Designing a minibinder against an SGNH hydrolase-type esterase

The starting design was a 68-residue minibinder set against an SGNH hydrolase-type esterase domain-containing protein from Phascolarctobacterium. Every structure and outcome here was computed, and nothing was measured.

The target sequence, possibly one domain of the protein: MRTVACFGDSLIFGFPYGPKESWIAEVEAETGVTMLNYGVCGDCCDDIVYRLKNMYLPEQVEAVLFWGGANDILNGRPQGFVIDDLKRAAEFCAAKKWPLAFVLPLFSADDDFNARAELLRRRMQLEFSGKVFLLDLQEAVGETDRELQAAYFDGIHPTIATYKKLGMCASQLLAGWLKGE

The starting binder: MKPTLEQLKELAKLYAENPEQYYENYKFTGSNFTFDSDDYTLKADYEEKTVKIVDKDGNDVFKKEIKE

Backbone model:
Amino acid sequence: MRTVACFGDSLIFGFPYGPKESWIAEVEAETGVTMLNYGVCGDCCDDIVYRLKNMYLPEQVEAVLFWGGANDILNGRPQGFVIDDLKRAAEFCAAKKWPLAFVLPLFSADDDFNARAELLRRRMQLEFSGKVFLLDLQEAVGETDRELQAAYFDGIHPTIATYKKLGMCASQLLAGWLKGE
Amino acid sequence: MKPTLEQLKELAKLYAENPEQYYENYKFTGSNFTFDSDDYTLKADYEEKTVKIVDKDGNDVFKKEIKE
């Protein structure tokens, strides 16, 4: 793959910083694959799917990476609806013959968020394992309370250092997928 | 968890010194972006070309002009 369209929310965008600090910029730097940033802060999965289906994308786009769910959790959207949104994204990409990767929800510094994120992770694994590439970046942010507190600027958005760690982790995990393997 | 004043100052400097990178990010939110801590609010105003941090009383505790 030479060009991937990356759809998502603030965690694709690179908030509170921007696209230059986003982890997908590190993936591009490490792999040479063009990682187009279509992150929009605050989007739920239904918003992200709408943009995926309705945007005019460059002809060079060969694959899609999709990261949603954090705002769905924060807004209390029923997770069955979130899974339905992800199914619509997968059906759309399949019709376009675009390889698709989903990023699994990360834990934040908030235990209530993390309980819901863990449930959504398990539902995504149940629904999509063996059907869609699932990218698990959890190791880059850690799992202990101390690690999670240190990973984030505001408890949910990565620091610059954490965005770099996410990008380095993703570059290794995506290597086979980016090659079409 | 909320950012400290020093973290808000670092972010305000990034916004002010890199307007082409960050101006487009917040253009559609009506020219103001706010980021709260316990006692402070960061405000980026791209019409006034300023990034400010204000306290609870509305006093400017940090202000920087947005470059170009």
């Amino acid at each position: 793959m030479r060009t991937v369209a990356c759809f998502g929310d603030s965690l694709i965008f690179g908030f509170p910083y921007g696209p230059k600090e986003s982890w997908i910029a590190e993936v591009e730097a490490e792999t040479g694959v063009t990682m187009l940033n279509y992150g929009v802060c605050g989007d739920c999965c239904d918003d992200i799917v709408y943009r995926l289906k309705n945007m005019y994308l460059p002809e060079q786009v060969e694959a899609v990476l999709f990261w949603g769910g954090a705002n769905d959790i924060l807004n209390g959207r029923p997770q069955g609806f979130v899974i339905d949104d992800l199914k619509r994204a997968a059906e759309f990409c399949a019709a376009k013959k675009w390889p698709l990767a989903f990023v699994l929800p990360l834990f934040s510094a908030d235990d209530d968020f993390n309980a819901r994120a863990e449930l959504l992770r398990r539902r995504m694994q149940l629904e999509f394992s063996g059907k869609v590439f699932l990218l698990d970046l959890q190791e880059a942010v850690g799992e202990t309370d101390r690690e999670l507190q240190a990973a984030y600027f505001d408890g949910i958005h990565p620091t610059i250092a954490t965005y770099k760690k996410l990008g380095m982790c993703a570059s290794q995990l995506l290597a086979g997928w980016l090659k079409g393997e | 968890m909320k950012p400290t004043l020093e973290q808000l100052k670092e972010l305000a400097k990034l916004y002010a010194e890199n307007p082409e990178q960050y101006y487009e990010n917040y253009k559609f939110t009506g020219s103001n972006f706010t980021f709260d801590s316990d006692d402070y609010t960061l405000k980026a105003d791209y019409e006034e070309k300023t990034v400010k941090i204000v306290d609870k009383d509305g006093n400017d505790v940090f202000k920087k002009e947005i470059k170009e």

The binder sat mainly on two target loops. Its M1 touched target Q149, while its P3 and Q7 rested on target F153. From binder helix 1, L11 met target P16, Y17 and F153, L14 met Y17, and Y15 hydrogen-bonded to the P16 backbone. From helix 2, Q21 and Y22 hydrogen-bonded to target E21, and N25 to the backbone of target Y17. On the first strand, F33 and F35 lay against target F15, with F35 also reaching P16, F153 and D154. Each step was compared with the baseline, the best design up to that point.

Step 1. The F28Q change, in helix 2, seemed to help predicted binding greatly. The phenylalanine had made no steady contact, whereas glutamine lay against target F13, V40 and C41 and hydrogen-bonded to the G39 and C41 backbone. Its amide probably satisfied backbone groups that a phenyl ring could not. Elsewhere, binder M1 gained target D154 and G155, binder E10 gained I160, and binder Q21 lost its bond to target E21. The edit entered the baseline.

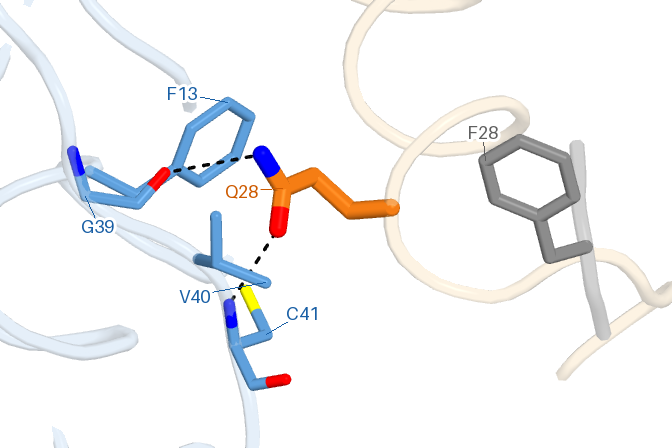
F28Q, with the old binder laid onto the new pose, showing the old side chain in gray, the new one in orange and target F13, G39, V40 and C41 in blue. Throughout, dashed lines are the polar contacts of just the one model drawn; the text goes by what most predictions agree on, which may be fewer bonds.

Step 2. Against the target, N25V in helix 2 made for a much better predicted binder. In the baseline, asparagine had touched target F13 and hydrogen-bonded to the P16 backbone. Valine gave up that bond but contacted both F13 and F15, suggesting that a compact nonpolar group suited these aromatic rings better. The edit was carried forward.

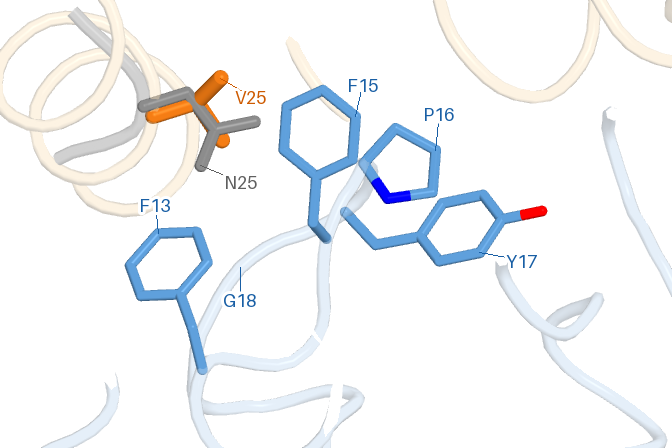
N25V beside target F13, F15 and P16.

Step 3. For the binder carrying M1F, E10D and Y15W, predicted association was disfavored relative to the baseline. At the N-terminus, phenylalanine picked up target A109 and D110 but lost Y152 and D154. In helix 1, the shorter aspartate no longer reached target I160, and tryptophan bonded to the backbone of target Y17 instead of P16. Any of these could have contributed, and none was kept.

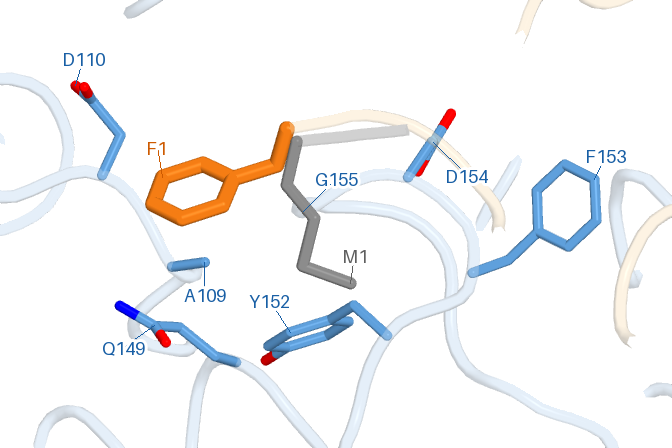
M1F near target A109, D110, Q149, Y152, D154 and G155.

Step 4. Together, Q7H, E10Q and L14S in helix 1 seemed to hurt predicted binding badly. The original residues had touched target F153, I160, and Y17 and E21, respectively. The variant could not be placed reliably, so its contacts were unknown. Losing leucine's nonpolar surface was one possible cause, but the edits were inseparable, and all were dropped.

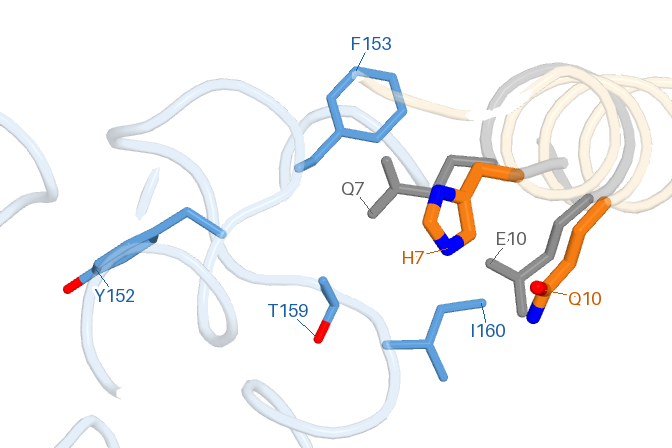
Q7H and E10Q, laid onto the earlier design's pose, near target F153 and I160.

Step 5. E24A, in helix 2, made for an essentially unchanged binder in the prediction. Alanine touched target F13 and P19 just as glutamate had, so the carboxylate appeared dispensable. Target K20 lost a salt bridge with binder E20 and gained a hydrogen bond with binder N18. The baseline stood.

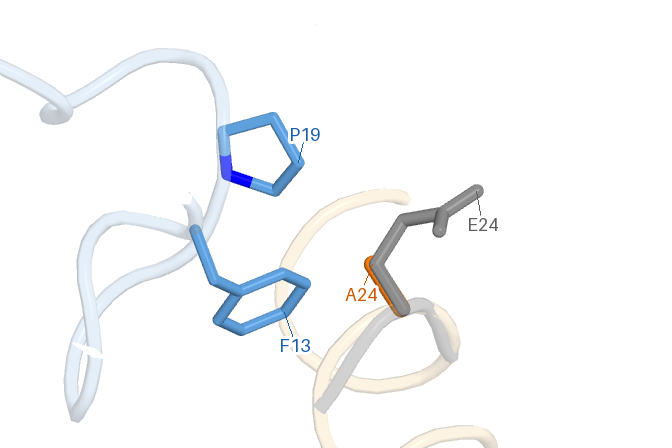
E24A beside target F13 and P19.

Step 6. With L14V in helix 1, modelled association was on par with the baseline. Valine held on to target Y17 but lost E21, while binder L8 picked up target F153. A smaller hydrophobic side chain was apparently enough beside the tyrosine ring. The edit was not adopted.

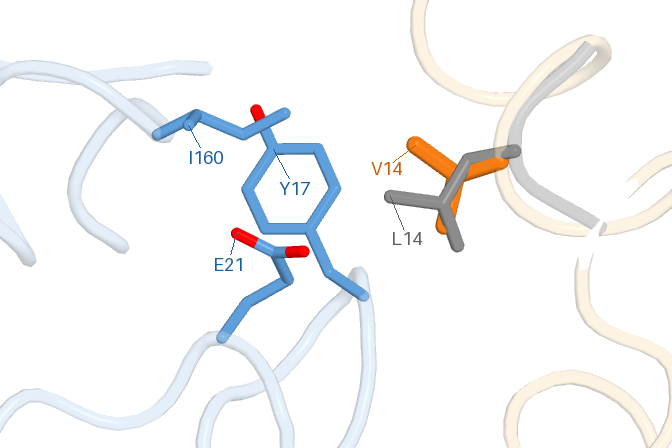
L14V near target Y17, E21 and I160.

Step 7. The L14E change seemed to hurt predicted binding severely. Leucine had rested against target Y17 and E21, and with glutamate no trustworthy pose emerged. A carboxylate there would plausibly have replaced nonpolar contact with repulsion from target E21. Leucine stayed.

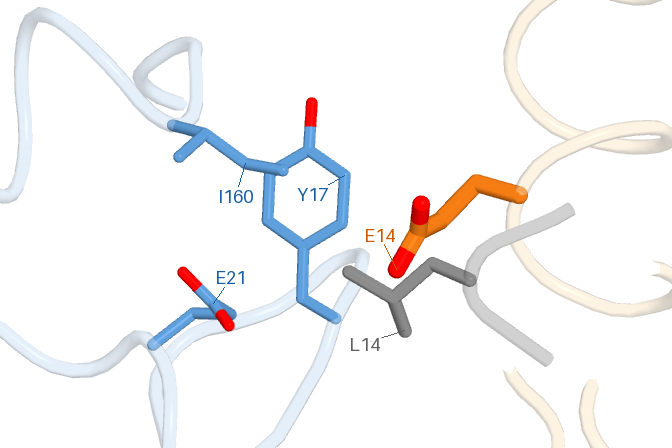
L14E near target Y17, E21 and I160.

Step 8. Against the target, M1Y, L14G and F35M made for a far worse predicted binder, whose placement was uncertain. The edits altered the N-terminal contact around target Q149, removed the helix 1 side chain facing Y17, and took away the strand's ring against target F15, P16 and F153. Glycine also tends to destabilize helices. No single edit could be blamed, and the set was rejected.

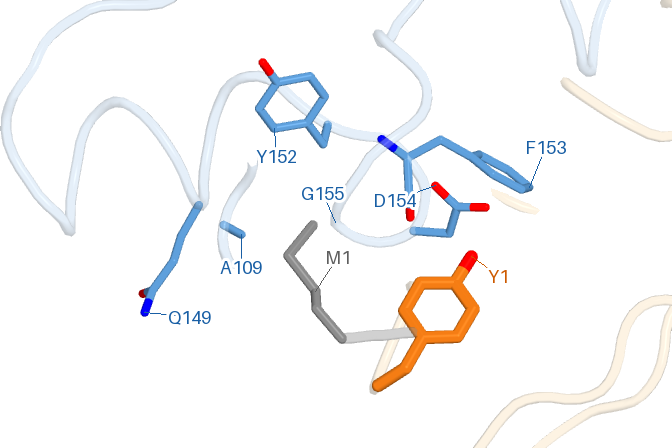
M1Y, laid onto the earlier design's pose, near target Q149, Y152, D154 and G155.

Step 9. For the binder carrying E48K, computed association was level with the baseline. This loop position made no steady target contact with either charge, which probably explained the indifference. Binder L8 again picked up target F153. The edit was left out.

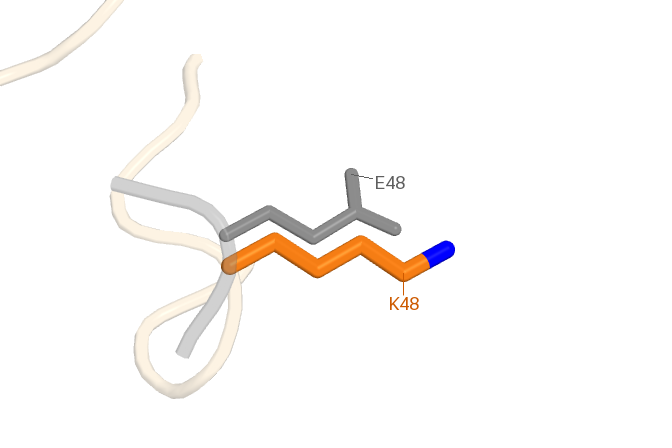
E48K, with no target residue close enough to be drawn.

Step 10. The P3L change, in the N-terminal loop, seemed to hurt greatly in the prediction. Leucine touched target F153 and D154 as proline had. Binder Q7 gained a hydrogen bond to the F153 backbone, and binder M1 lost target Q149. These shifts hardly explained so large a drop, though proline's rigidity may have helped position the terminus. Proline was retained.

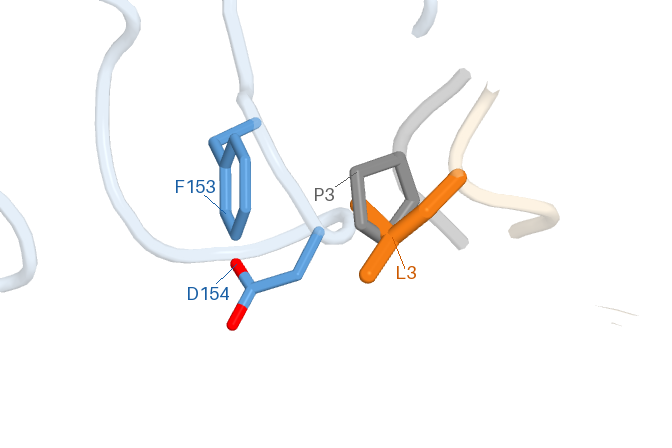
P3L beside target F153 and D154.

Step 11. E24A and T29M in helix 2, with E68Q at the C-terminus, made for a better predicted binder. Alanine preserved the contacts with target F13 and P19, and position 68 made no steady contact before or after. Methionine reached target F15, which threonine had not steadily touched. Since E24A alone had been neutral, this added nonpolar contact was a plausible explanation, but T29M was never tested separately. All three edits joined the baseline.

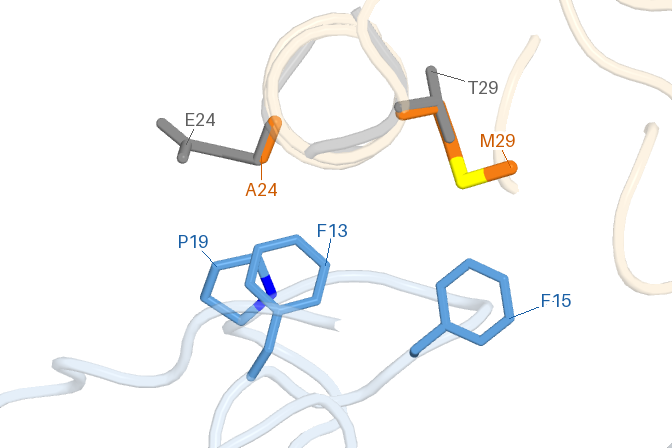
E24A and T29M near target F13, F15 and P19.

Step 12. With L11F in helix 1, predicted association was strongly disfavored relative to the baseline. Leucine had bridged target P16, Y17 and F153, whereas phenylalanine kept P16 and Y17 but lost F153. The rigid ring probably fitted poorly between the two target loops. The edit was discarded.

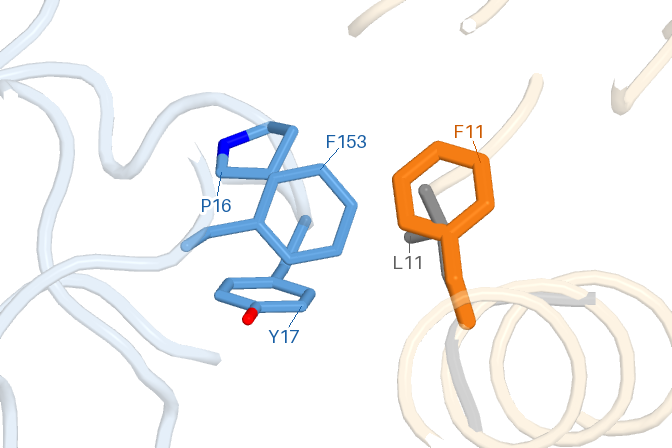
L11F among target P16, Y17 and F153.

Step 13. The L11V change seemed to do next to nothing to predicted binding. Valine lost target P16 but still touched Y17 and F153. Read alongside step 12, this suggested that spanning both loops mattered more than reaching P16. The baseline kept leucine.

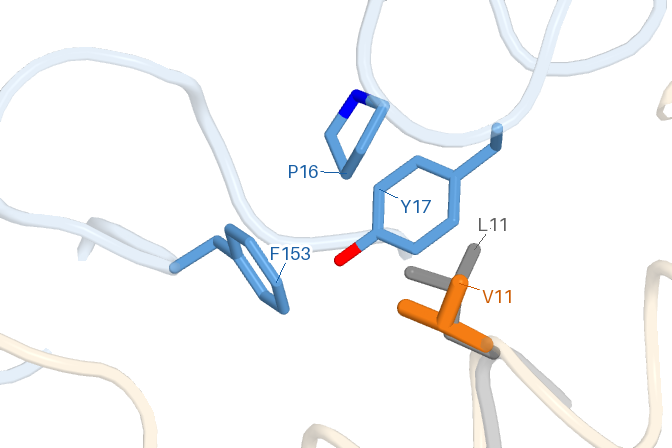
L11V among target P16, Y17 and F153.

Step 14. Against the target, L14I made for a binder predicted to be about the same. Isoleucine kept target Y17 and traded E21 for I160. As with valine, aliphatic contact with the tyrosine appeared sufficient. The edit was not carried forward.

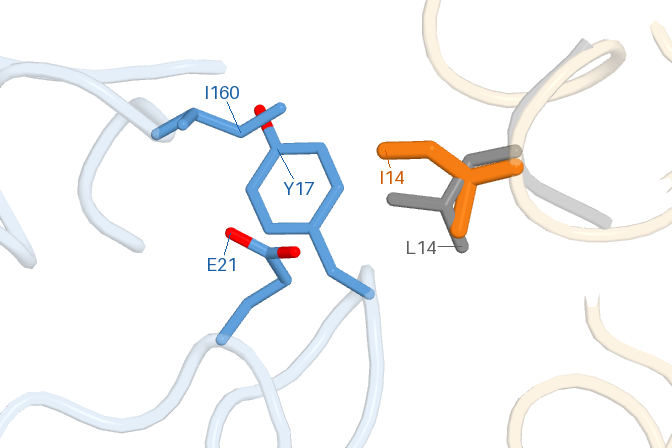
L14I near target Y17, E21 and I160.

Step 15. For the binder carrying L11Y, modelled association was heavily disfavored, and the pose changed. Tyrosine touched target Y17 and hydrogen-bonded to E21, but lost P16 and F153. A second aromatic residue had thus failed to bridge the loops, probably through bulk, and the new bond did not compensate. The baseline held.

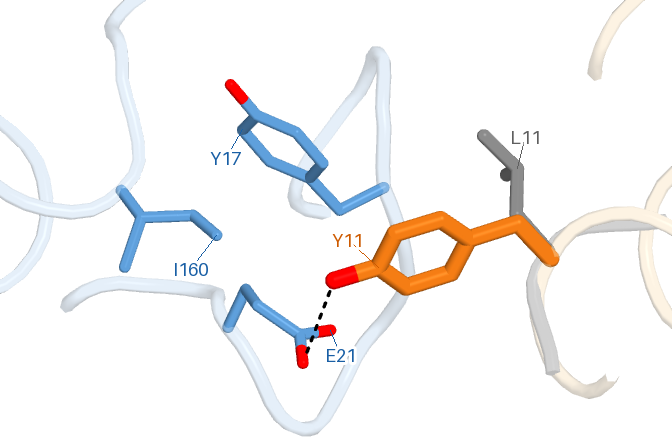
L11Y near target Y17, E21 and I160, with the old binder laid onto the new pose.

Step 16. The L8H change, in helix 1, seemed to hurt predicted binding. Leucine had only grazed target F153, and histidine made no steady contact. So marginal a loss explained little, although histidine's weaker preference for helices might have contributed. The edit was dropped.

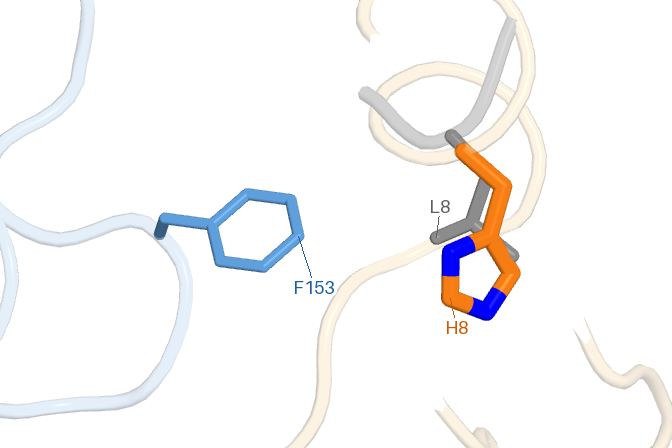
L8H near target F153.

Step 17. Q21F, in helix 2, made for a much worse binder in the prediction. Glutamine had hydrogen-bonded to the backbone of target Y17 and K20 while touching G18 and K20. Phenylalanine lay against target Y17, K20 and E21 but could not form those bonds, the likely reason for the decline. Binder M1, E10 and L14 also lost target D154, I160 and E21, respectively. Glutamine remained.

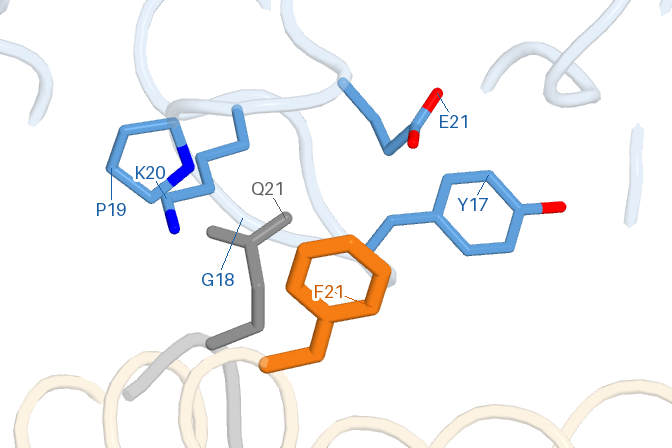
Q21F beside target Y17, G18, K20 and E21.

Step 18. With V25K in helix 2, predicted association was strongly disfavored relative to the baseline. Valine had nestled against target F13 and F15, and the lysine variant gave no dependable pose. A long, charged side chain presumably suited this nonpolar patch poorly, consistent with step 2. Valine was kept.

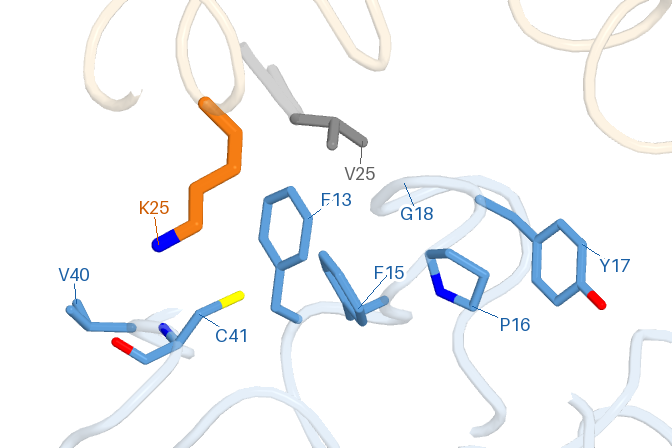
V25K, laid onto the earlier design's pose, near target F13, F15 and P16.

The best design overall came from step 11 and carried E24A, N25V, F28Q, T29M and E68Q. It was predicted to bind far better than the start, with a confidently modelled interface.

The final sequence: MKPTLEQLKELAKLYAENPEQYYAVYKQMGSNFTFDSDDYTLKADYEEKTVKIVDKDGNDVFKKEIKQ

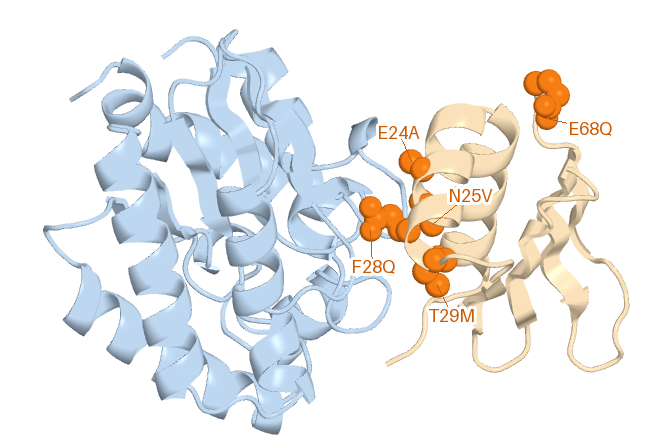
The whole final complex, with the target in pale blue, the binder in pale orange and side chains that differ from the start as orange spheres.

The predictions favored nonpolar cover for the target's aromatic residues and amides for its exposed backbone. Against target F13 and F15, they preferred compact valine at binder position 25, with M29 a possible further help and F35 present in every improved design. They favored glutamine at binder 28, bonding to the target G39 and C41 backbone, and at binder 21, bonding to the target Y17 and K20 backbone. Binder 11 needed a modest aliphatic side chain, leucine or valine, spanning target Y17 and F153, and binder 14 accepted leucine, valine or isoleucine against Y17. Binder P3 and L8 were best left alone, while positions 24 and 48 tolerated the changes tried. The choices to avoid, according to the predictions, were aromatic rings at binder 11, 21 and 28, glutamate at 14 and lysine at 25.